Reshaping a minibinder for a DDE family transposase

The target is a DDE family transposase from Stella, possibly just one domain of it: MQNEELIGQEVETVAVFRTRWRIAEVYEGVDGIMYARLRRRGEESSLKTLALKTVMDRRRYSWGGRKGH

The starting design is a 92-residue minibinder: MSLKEMIEEVKPEEMTKEQIETAKRLLKEHIEWLETGGPPPKIVYMPDPKYRPPDVVYDFLDEIIEGKKKGAPEILEVAKEFLRKVEEKENQ

A model of the two together, with the target as the first chain:
Amino acid sequence: MQNEELIGQEVETVAVFRTRWRIAEVYEGVDGIMYARLRRRGEESSLKTLALKTVMDRRRYSWGGRKGH
Amino acid sequence: MSLKEMIEEVKPEEMTKEQIETAKRLLKEHIEWLETGGPPPKIVYMPDPKYRPPDVVYDFLDEIIEGKKKGAPEILEVAKEFLRKVEEKENQ
């Protein structure tokens, strides 16, 4: 999967207070690990940075089928 | 994943001393905020893997912030439970 195809996609936490985040950036850290920088939907100043594998883990994040609307 | 399940997911025995220290600092900051009010702490994400705790810690803090905003009960108690688990490894 191309990293550019991930940018702009929205994910939702698999958690009690489910929050939605947009992937704003995907980059390789100094440790060689791929990271995703996420912006909270509706709160553009709220950022978090997680390992890409965490965001891709369906136990942690849900990837919606937005194209199927 | 519930807050309790996030606590179960964290494995302090797999964390470095520096990762534990970062997790403790983040948790203590948020516990203090839960006790005093005001704006939530700003989380600074460390790029150095030596100091960066597992991602479940960051997701837990995000959930704590959202839970406080929504007035969920027990948020403070659960945050203290997470801190105790991280501190348990430090004492061994």
């Amino acid at each position: 999967m191309q990293n550019e195809e991930l940018i702009g996609q929205e994910v939702e936490t698999v958690a009690v207070f489910r929050t939605r985040w947009r992937i704003a950036e995907v980059y390789e850290g100094v440790d060689g690990i791929m990271y995703a920088r996420l912006r909270r939907r509706g709160e553009e100043s709220s950022l978090k940075t997680l390992a890409l594998k965490t965001v891709m883990d369906r136990r942690r994040y849900s990837w919606g089928g937005r194209k199927g609307h | 994943m519930s807050l309790k399940e996030m606590i179960e997911e964290v494995k302090p025995e797999e964390m470095t001393k520096e990762q534990i220290e970062t997790a403790k600092r983040l948790l203590k900051e948020h516990i203090e905020w839960l006790e005093t009010g005001g704006p939530p702490p700003k989380i600074v994400y460390m790029p150095d893997p030596k100091y960066r705790p597992p991602d479940v810690v960051y997701d837990f803090l995000d959930e704590i912030i959202e839970g406080k905003k929504k007035g969920a009960p027990e948020i403070l108690e659960v945050a203290k439970e997470f801190l105790r688990k991280v501190e348990e490894k430090e004492n061994q």

All structures here are modeled, and every effect on binding is a prediction drawn from them, not a measurement.

The first step is Y45R+D59I. The binder's Y45, in a loop, rests against target K48 and T49, while D59, on its third helix, forms a salt bridge with target K48 and a hydrogen bond with Y61. Is the pair likely to harm binding? Yes, the predicted harm is large, so the starting design remains the reference, our best so far. R45 finds no stable contact and I59 only grazes the target. Both positions give up interactions, and either could be responsible.

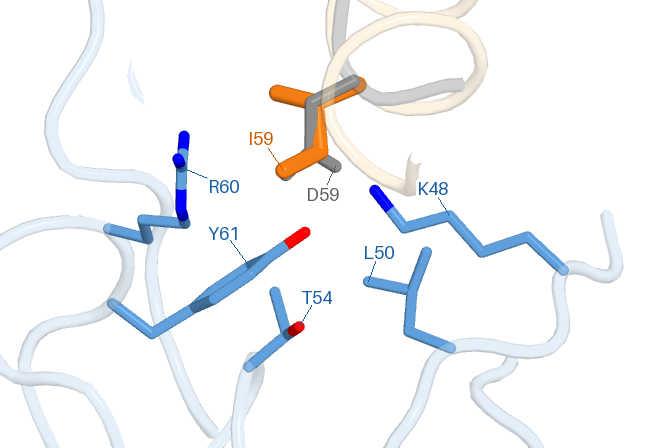
D59I beside target K48, L50, T54, R60 and Y61, with the old side chain in gray, the new one in orange and target residues in blue. These views use one predicted model apiece and draw its polar contacts as dashes; a bond that most other predictions lack is treated as absent in the text.

Next is E63P, on the third helix, where E63 lies against target A15 and F17 and hydrogen-bonds to the F17 backbone. Is this variant a stronger binder than the reference? No, it is predicted to be weaker. Proline still touches F17 but loses A15 and the hydrogen bond, and it may also strain the helix.

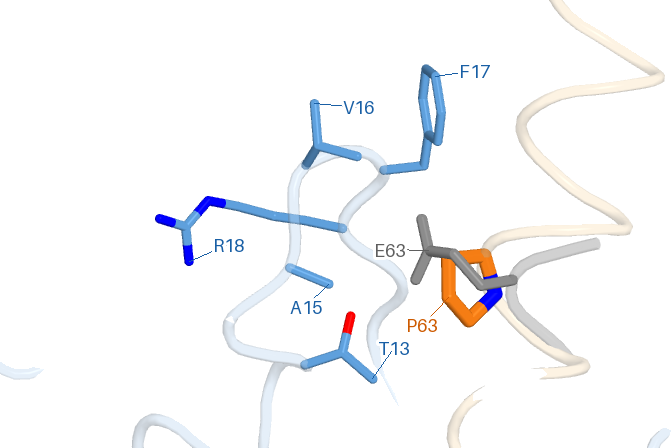
E63P near target A15, V16 and F17.

E63L+K69R replaces the same glutamate along with binder K69, which pairs with target E43 but sits near the positive R40. How would this change the interaction? It likely wouldn't, and the reference stays. R69 keeps both the attraction and the repulsion. L63 covers A15 and F17 without a hydrogen bond, so nonpolar contact may make up for the missing bond.

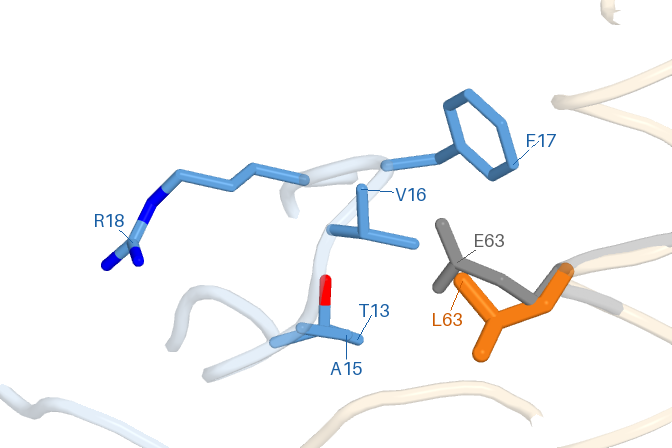
E63L near target A15, V16 and F17.

E9R reverses a charge on the binder's first helix, where E9 forms salt bridges with target R59 and R60. Does it enhance affinity, reduce it or leave it alone? The prediction is that it reduces it. Both of those bridges go and R9 sits close to target R59, so attraction has probably turned into repulsion.

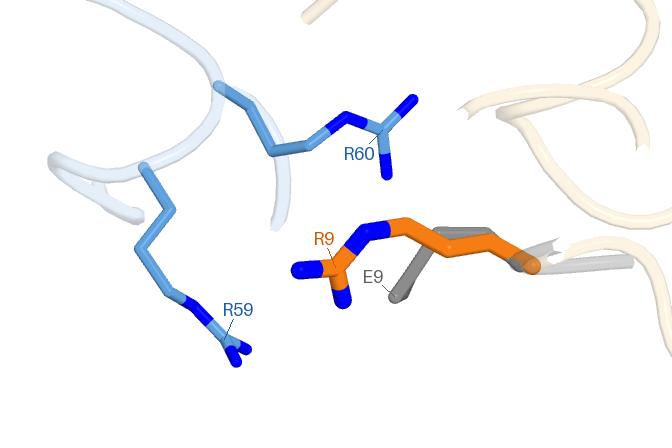
E9R beside target R59 and R60.

Y58F+E63F puts two phenylalanines on the third helix. Y58 only brushes target L50, and E63 holds the A15 and F17 site. If we make both, do we lose affinity? Yes, predicted affinity falls. F58 remains marginal, while F63 reaches target T13, A15 and F17 but cannot bond to the backbone. A wider nonpolar footprint seems not to be enough, though Y58F may share the blame.

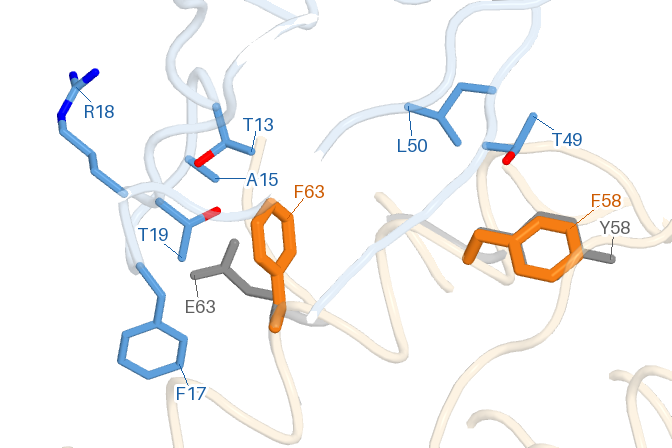
Y58F+E63F with target T13, A15, F17 and L50.

E63Q swaps an amide for the acid that bonds to the target's F17 backbone. Is it likely to be harmful? No, it is predicted to help, and it becomes the reference. Q63 keeps the packing on A15 and F17 and now hydrogen-bonds to the backbone of both V16 and F17, while binder I75 also meets F17. Glutamine has the same reach as glutamate but can donate hydrogen bonds as well as accept them, which plausibly suits an exposed stretch of backbone.

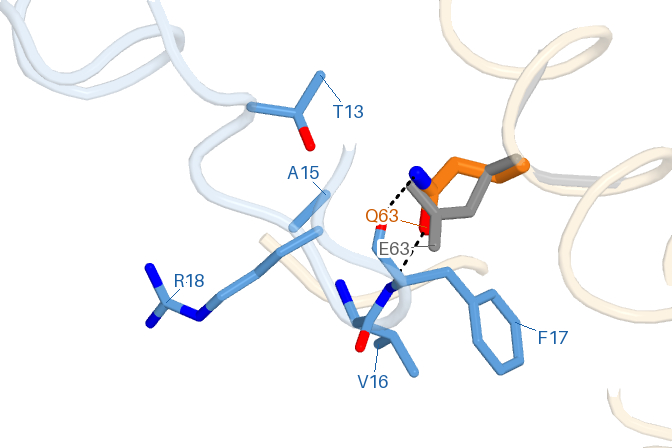
E63Q beside target A15, V16 and F17.

Then comes M1I+Q63N. The binder's M1 makes backbone hydrogen bonds with target V14 and V16 and touches R60, and Q63 bonds to V16 and F17. Does this variant bind more strongly than the reference? No, it is predicted to be far weaker. I1 hardly contacts the target, and N63 keeps F17 but loses A15 and V16. Asparagine is probably too short, although the loosened N-terminus could matter as much.

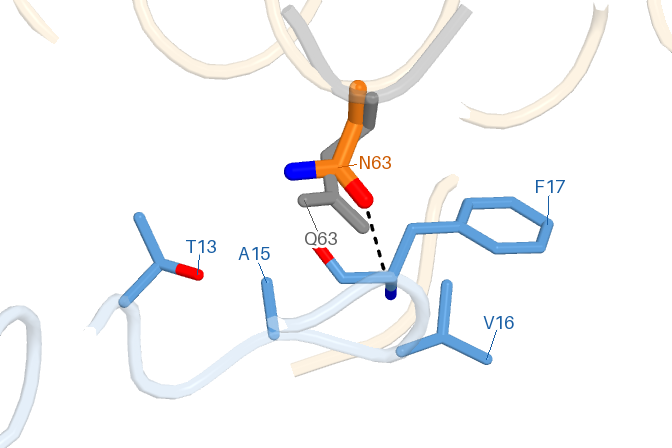
Q63N near target A15, V16 and F17.

Y45R+D59M removes the binder tyrosine that lies on target K48 and T49, plus the aspartate that now bridges K48 and R60 and bonds to Y61. What would that do to the interaction? It is expected to weaken it. M59 packs against R60 and Y61 but has no charge to offer, and R45 again has no lasting partner. Y45R is now common to two losses, which makes it a suspect without proving the case.

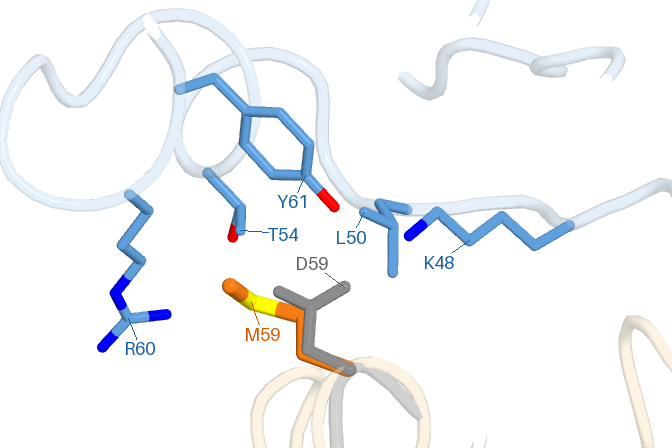
D59M among target K48, R60 and Y61.

G67L adds a side chain on the third helix, where the binder's glycine just skims target F17. Is it affinity-enhancing, reducing or neutral? Strongly reducing, by prediction. L67 makes only glancing contact with V16 and F17, while binder A72 and I75 lose F17 and D62 loses target W21. The glycine likely leaves room for its neighbors to close around the F17 ring.

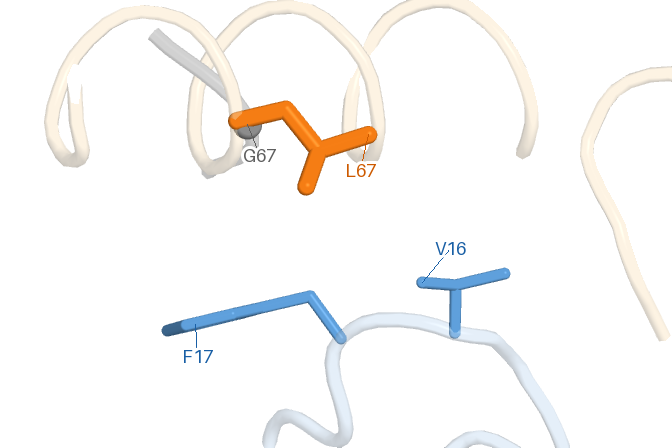
G67L next to target V16 and F17.

Q63S shortens the binder side chain that spans target A15, V16 and F17. Does affinity drop? Yes, the modeled affinity falls. Serine hardly reaches A15 or F17 and makes neither backbone bond. As this mutation comes alone, it is good evidence that polarity without length is insufficient here.

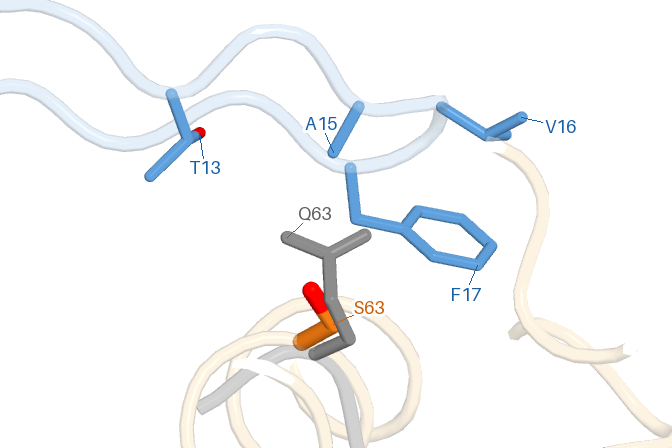
Q63S near target A15, V16 and F17.

D59Y+D62V replaces two acids on the third helix. Both form salt bridges with target K48; D59 also engages R60 and Y61, and D62 bonds to T19 and leans on W21. Is this likely to hurt binding? Yes, severely in the prediction. The variant has no reliably modeled position on the target, so its contacts cannot be read. Leaving K48 without either acid is one plausible cause, and the bulk of tyrosine is another.

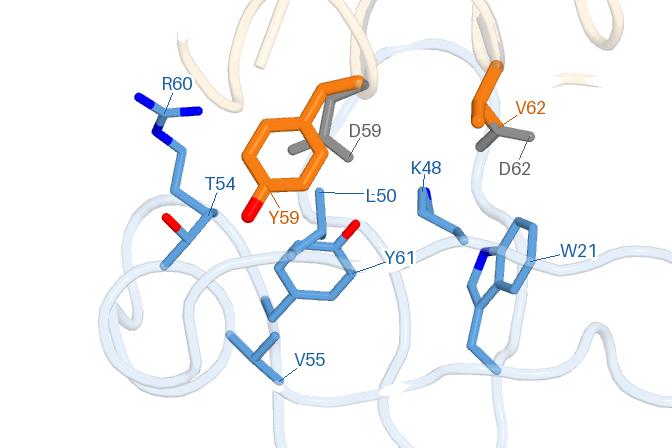
D59Y+D62V laid onto the reference's pose, with target W21, K48, R60 and Y61.

D59I+D62E changes the same two acids flanking target K48. Is it a stronger binder than the reference? Yes, it is predicted to be stronger, and it is the new reference. I59 packs against target R60, while E62 both lies along K48 and keeps a salt bridge to it. Binder Y45 moves off K48 onto target Y35 and L50 and bonds to the A51 backbone. The longer acid may satisfy K48 by itself, freeing position 59 to be nonpolar, but this step cannot divide the credit.

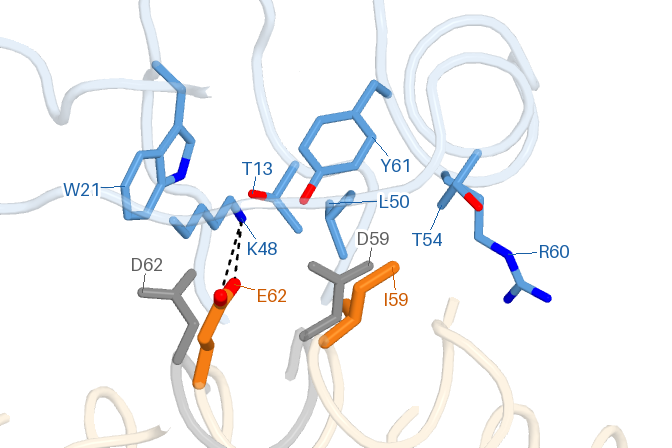
D59I+D62E with target W21, K48, R60 and Y61.

I59E+F82L changes the binder isoleucine resting on target R60 and a fourth-helix phenylalanine with no steady target contact. How would the interaction respond? It is predicted to stay about the same, so neither mutation is kept. E59 forms a salt bridge with R60, and L82 stays out of the interface. Arginine has both a greasy stem and a charged tip, which may be why either partner serves.

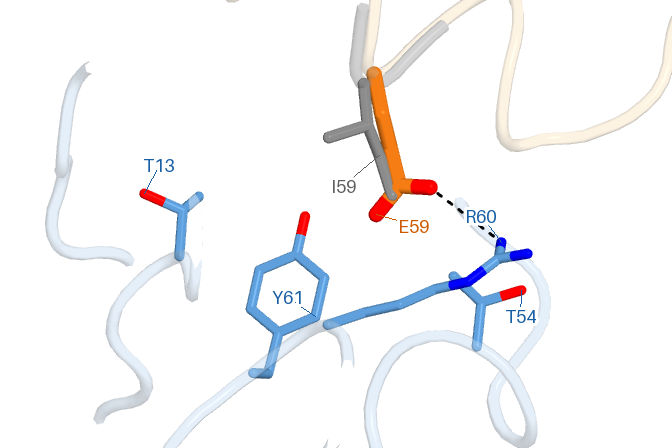
I59E near target T54, R60 and Y61.

F82L now comes alone, again replacing a binder residue away from the interface. Where does it fall: enhancing, reducing or neutral? Neutral in the models, and the reference stands. L82 makes no stable contact, and the result implies that I59E was roughly neutral too. In both steps binder Y45 slips back to target K48 and gives up Y35, L50 and A51, so that shift by itself appears to cost little.

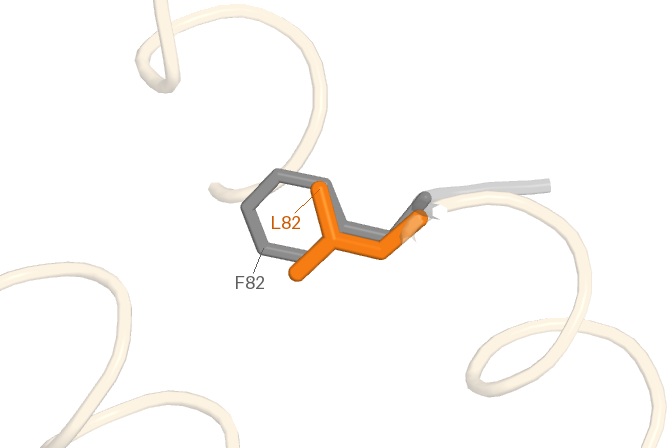
F82L, with no target residue close enough to draw.

E9M+I75E alters binder E9, which pairs with target R60, and I75, which packs on target F17 from the fourth helix. Do we lose affinity? Yes, a great deal is predicted to go. M9 touches R60 without a salt bridge, and E75 lets go of F17. Losing the charge pair and putting an acid at a nonpolar site are both credible causes.

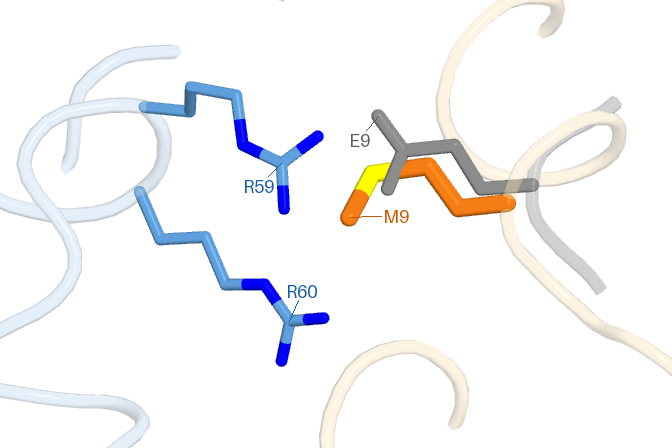
E9M beside target R59 and R60.

In Y45F+K69F, binder Y45 starts out on target Y35, T49 and L50, bonded to the A51 backbone, and K69 is near target R40. Is the pair likely to be harmful? Yes, the prediction is weaker binding. F45 keeps Y35 and T49 but loses L50 and, lacking a hydroxyl, the hydrogen bond. F69 removes the like charge but gains no contact. Since the A51 bond also vanished in neutral steps, the contacts do not settle which mutation is at fault.

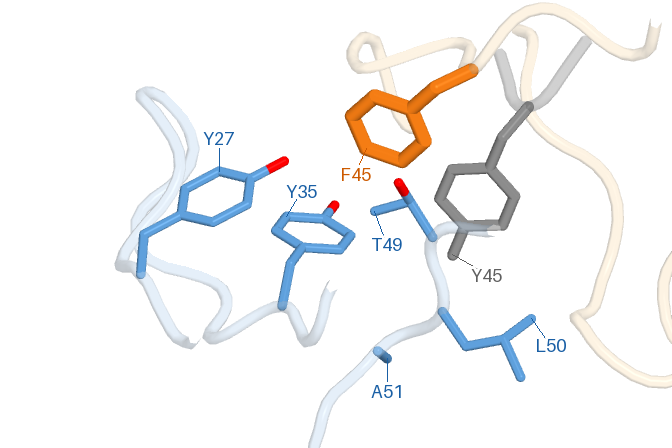
Y45F among target Y35, T49, L50 and A51.

H30Y changes a histidine on the binder's second helix that has no lasting contact with the target. Does the variant outdo the reference? No, it is predicted to bind more weakly. Y30 does not engage the target either, and the shifts elsewhere resemble those of neutral steps. The contacts leave this loss unexplained.

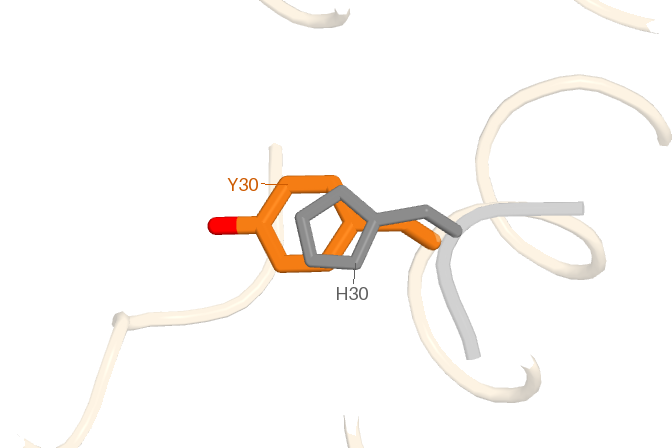
H30Y, with no target residue close enough to draw.

L26M+Q63E combines a second-helix position away from the target with the binder glutamine bonded to target V16 and F17. How would it change the interaction? It is expected to weaken it sharply. M26 stays out of contact, and E63 keeps its packing and the F17 bond but loses the one to V16. That mirrors the earlier gain from glutamine, though L26M may add to the size of the drop.

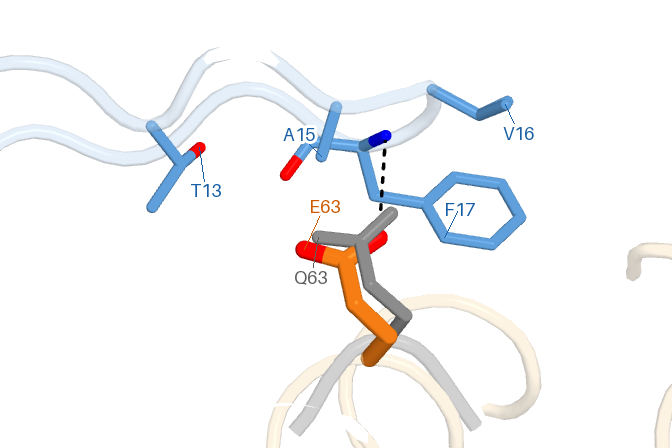
Q63E beside target A15, V16 and F17.

E62D shortens the binder acid that lies along target K48 and forms a salt bridge with it. Is that enhancing, reducing or neutral for affinity? It is predicted to be reducing. D62 keeps both contacts with K48 and even touches target W21, so no missing partner explains the result. Glutamate's extra carbon may simply allow better geometry. With I59 in place, the longer acid is favored.

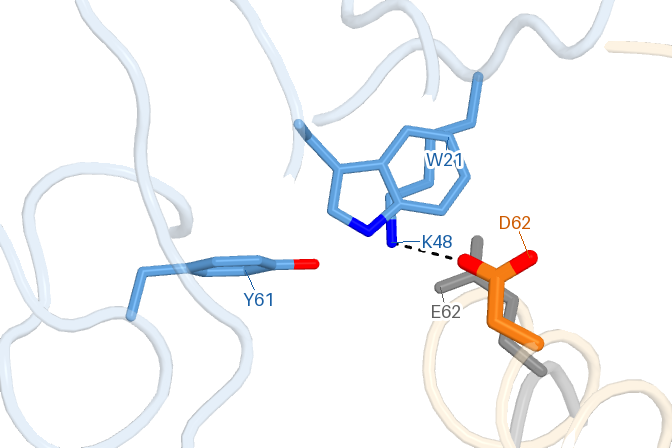
E62D near target W21, K48 and Y61.

The best design overall carries D59I+D62E+E63Q. It has a confidently modeled interface and is predicted to bind far better than the starting design: MSLKEMIEEVKPEEMTKEQIETAKRLLKEHIEWLETGGPPPKIVYMPDPKYRPPDVVYIFLEQIIEGKKKGAPEILEVAKEFLRKVEEKENQ

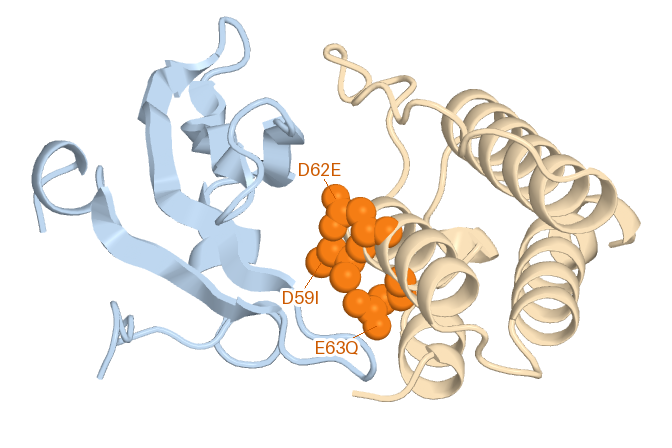
The final complex, with the target in pale blue, the binder in pale orange and side chains that differ from the start as orange spheres.

The predictions favor a binder whose third helix carries most of the interface. Position 63 does best as glutamine, long enough to cover target A15 and F17 and able to bond to the V16 and F17 backbone. Position 62 wants an acid for target K48, preferably glutamate, and with that in place position 59 can meet target R60 with either isoleucine or glutamate. Around target F17, the models favor glycine at 67 and probably a nonpolar residue at 75.

Away from that helix, they favor an acid at binder position 9 facing the target's arginines and, less certainly, tyrosine at 45 and methionine at 1. Binder R52 on target Y35, D55 on A51 and T54, and E66 on F17 and R40 also contribute contacts, though none was varied. The predictions argue against a positive charge at 9, proline or short side chains at 63, bulk at 67 and removing both acids beside target K48. They also advise care away from the interface, where F82L is tolerated but H30Y is not.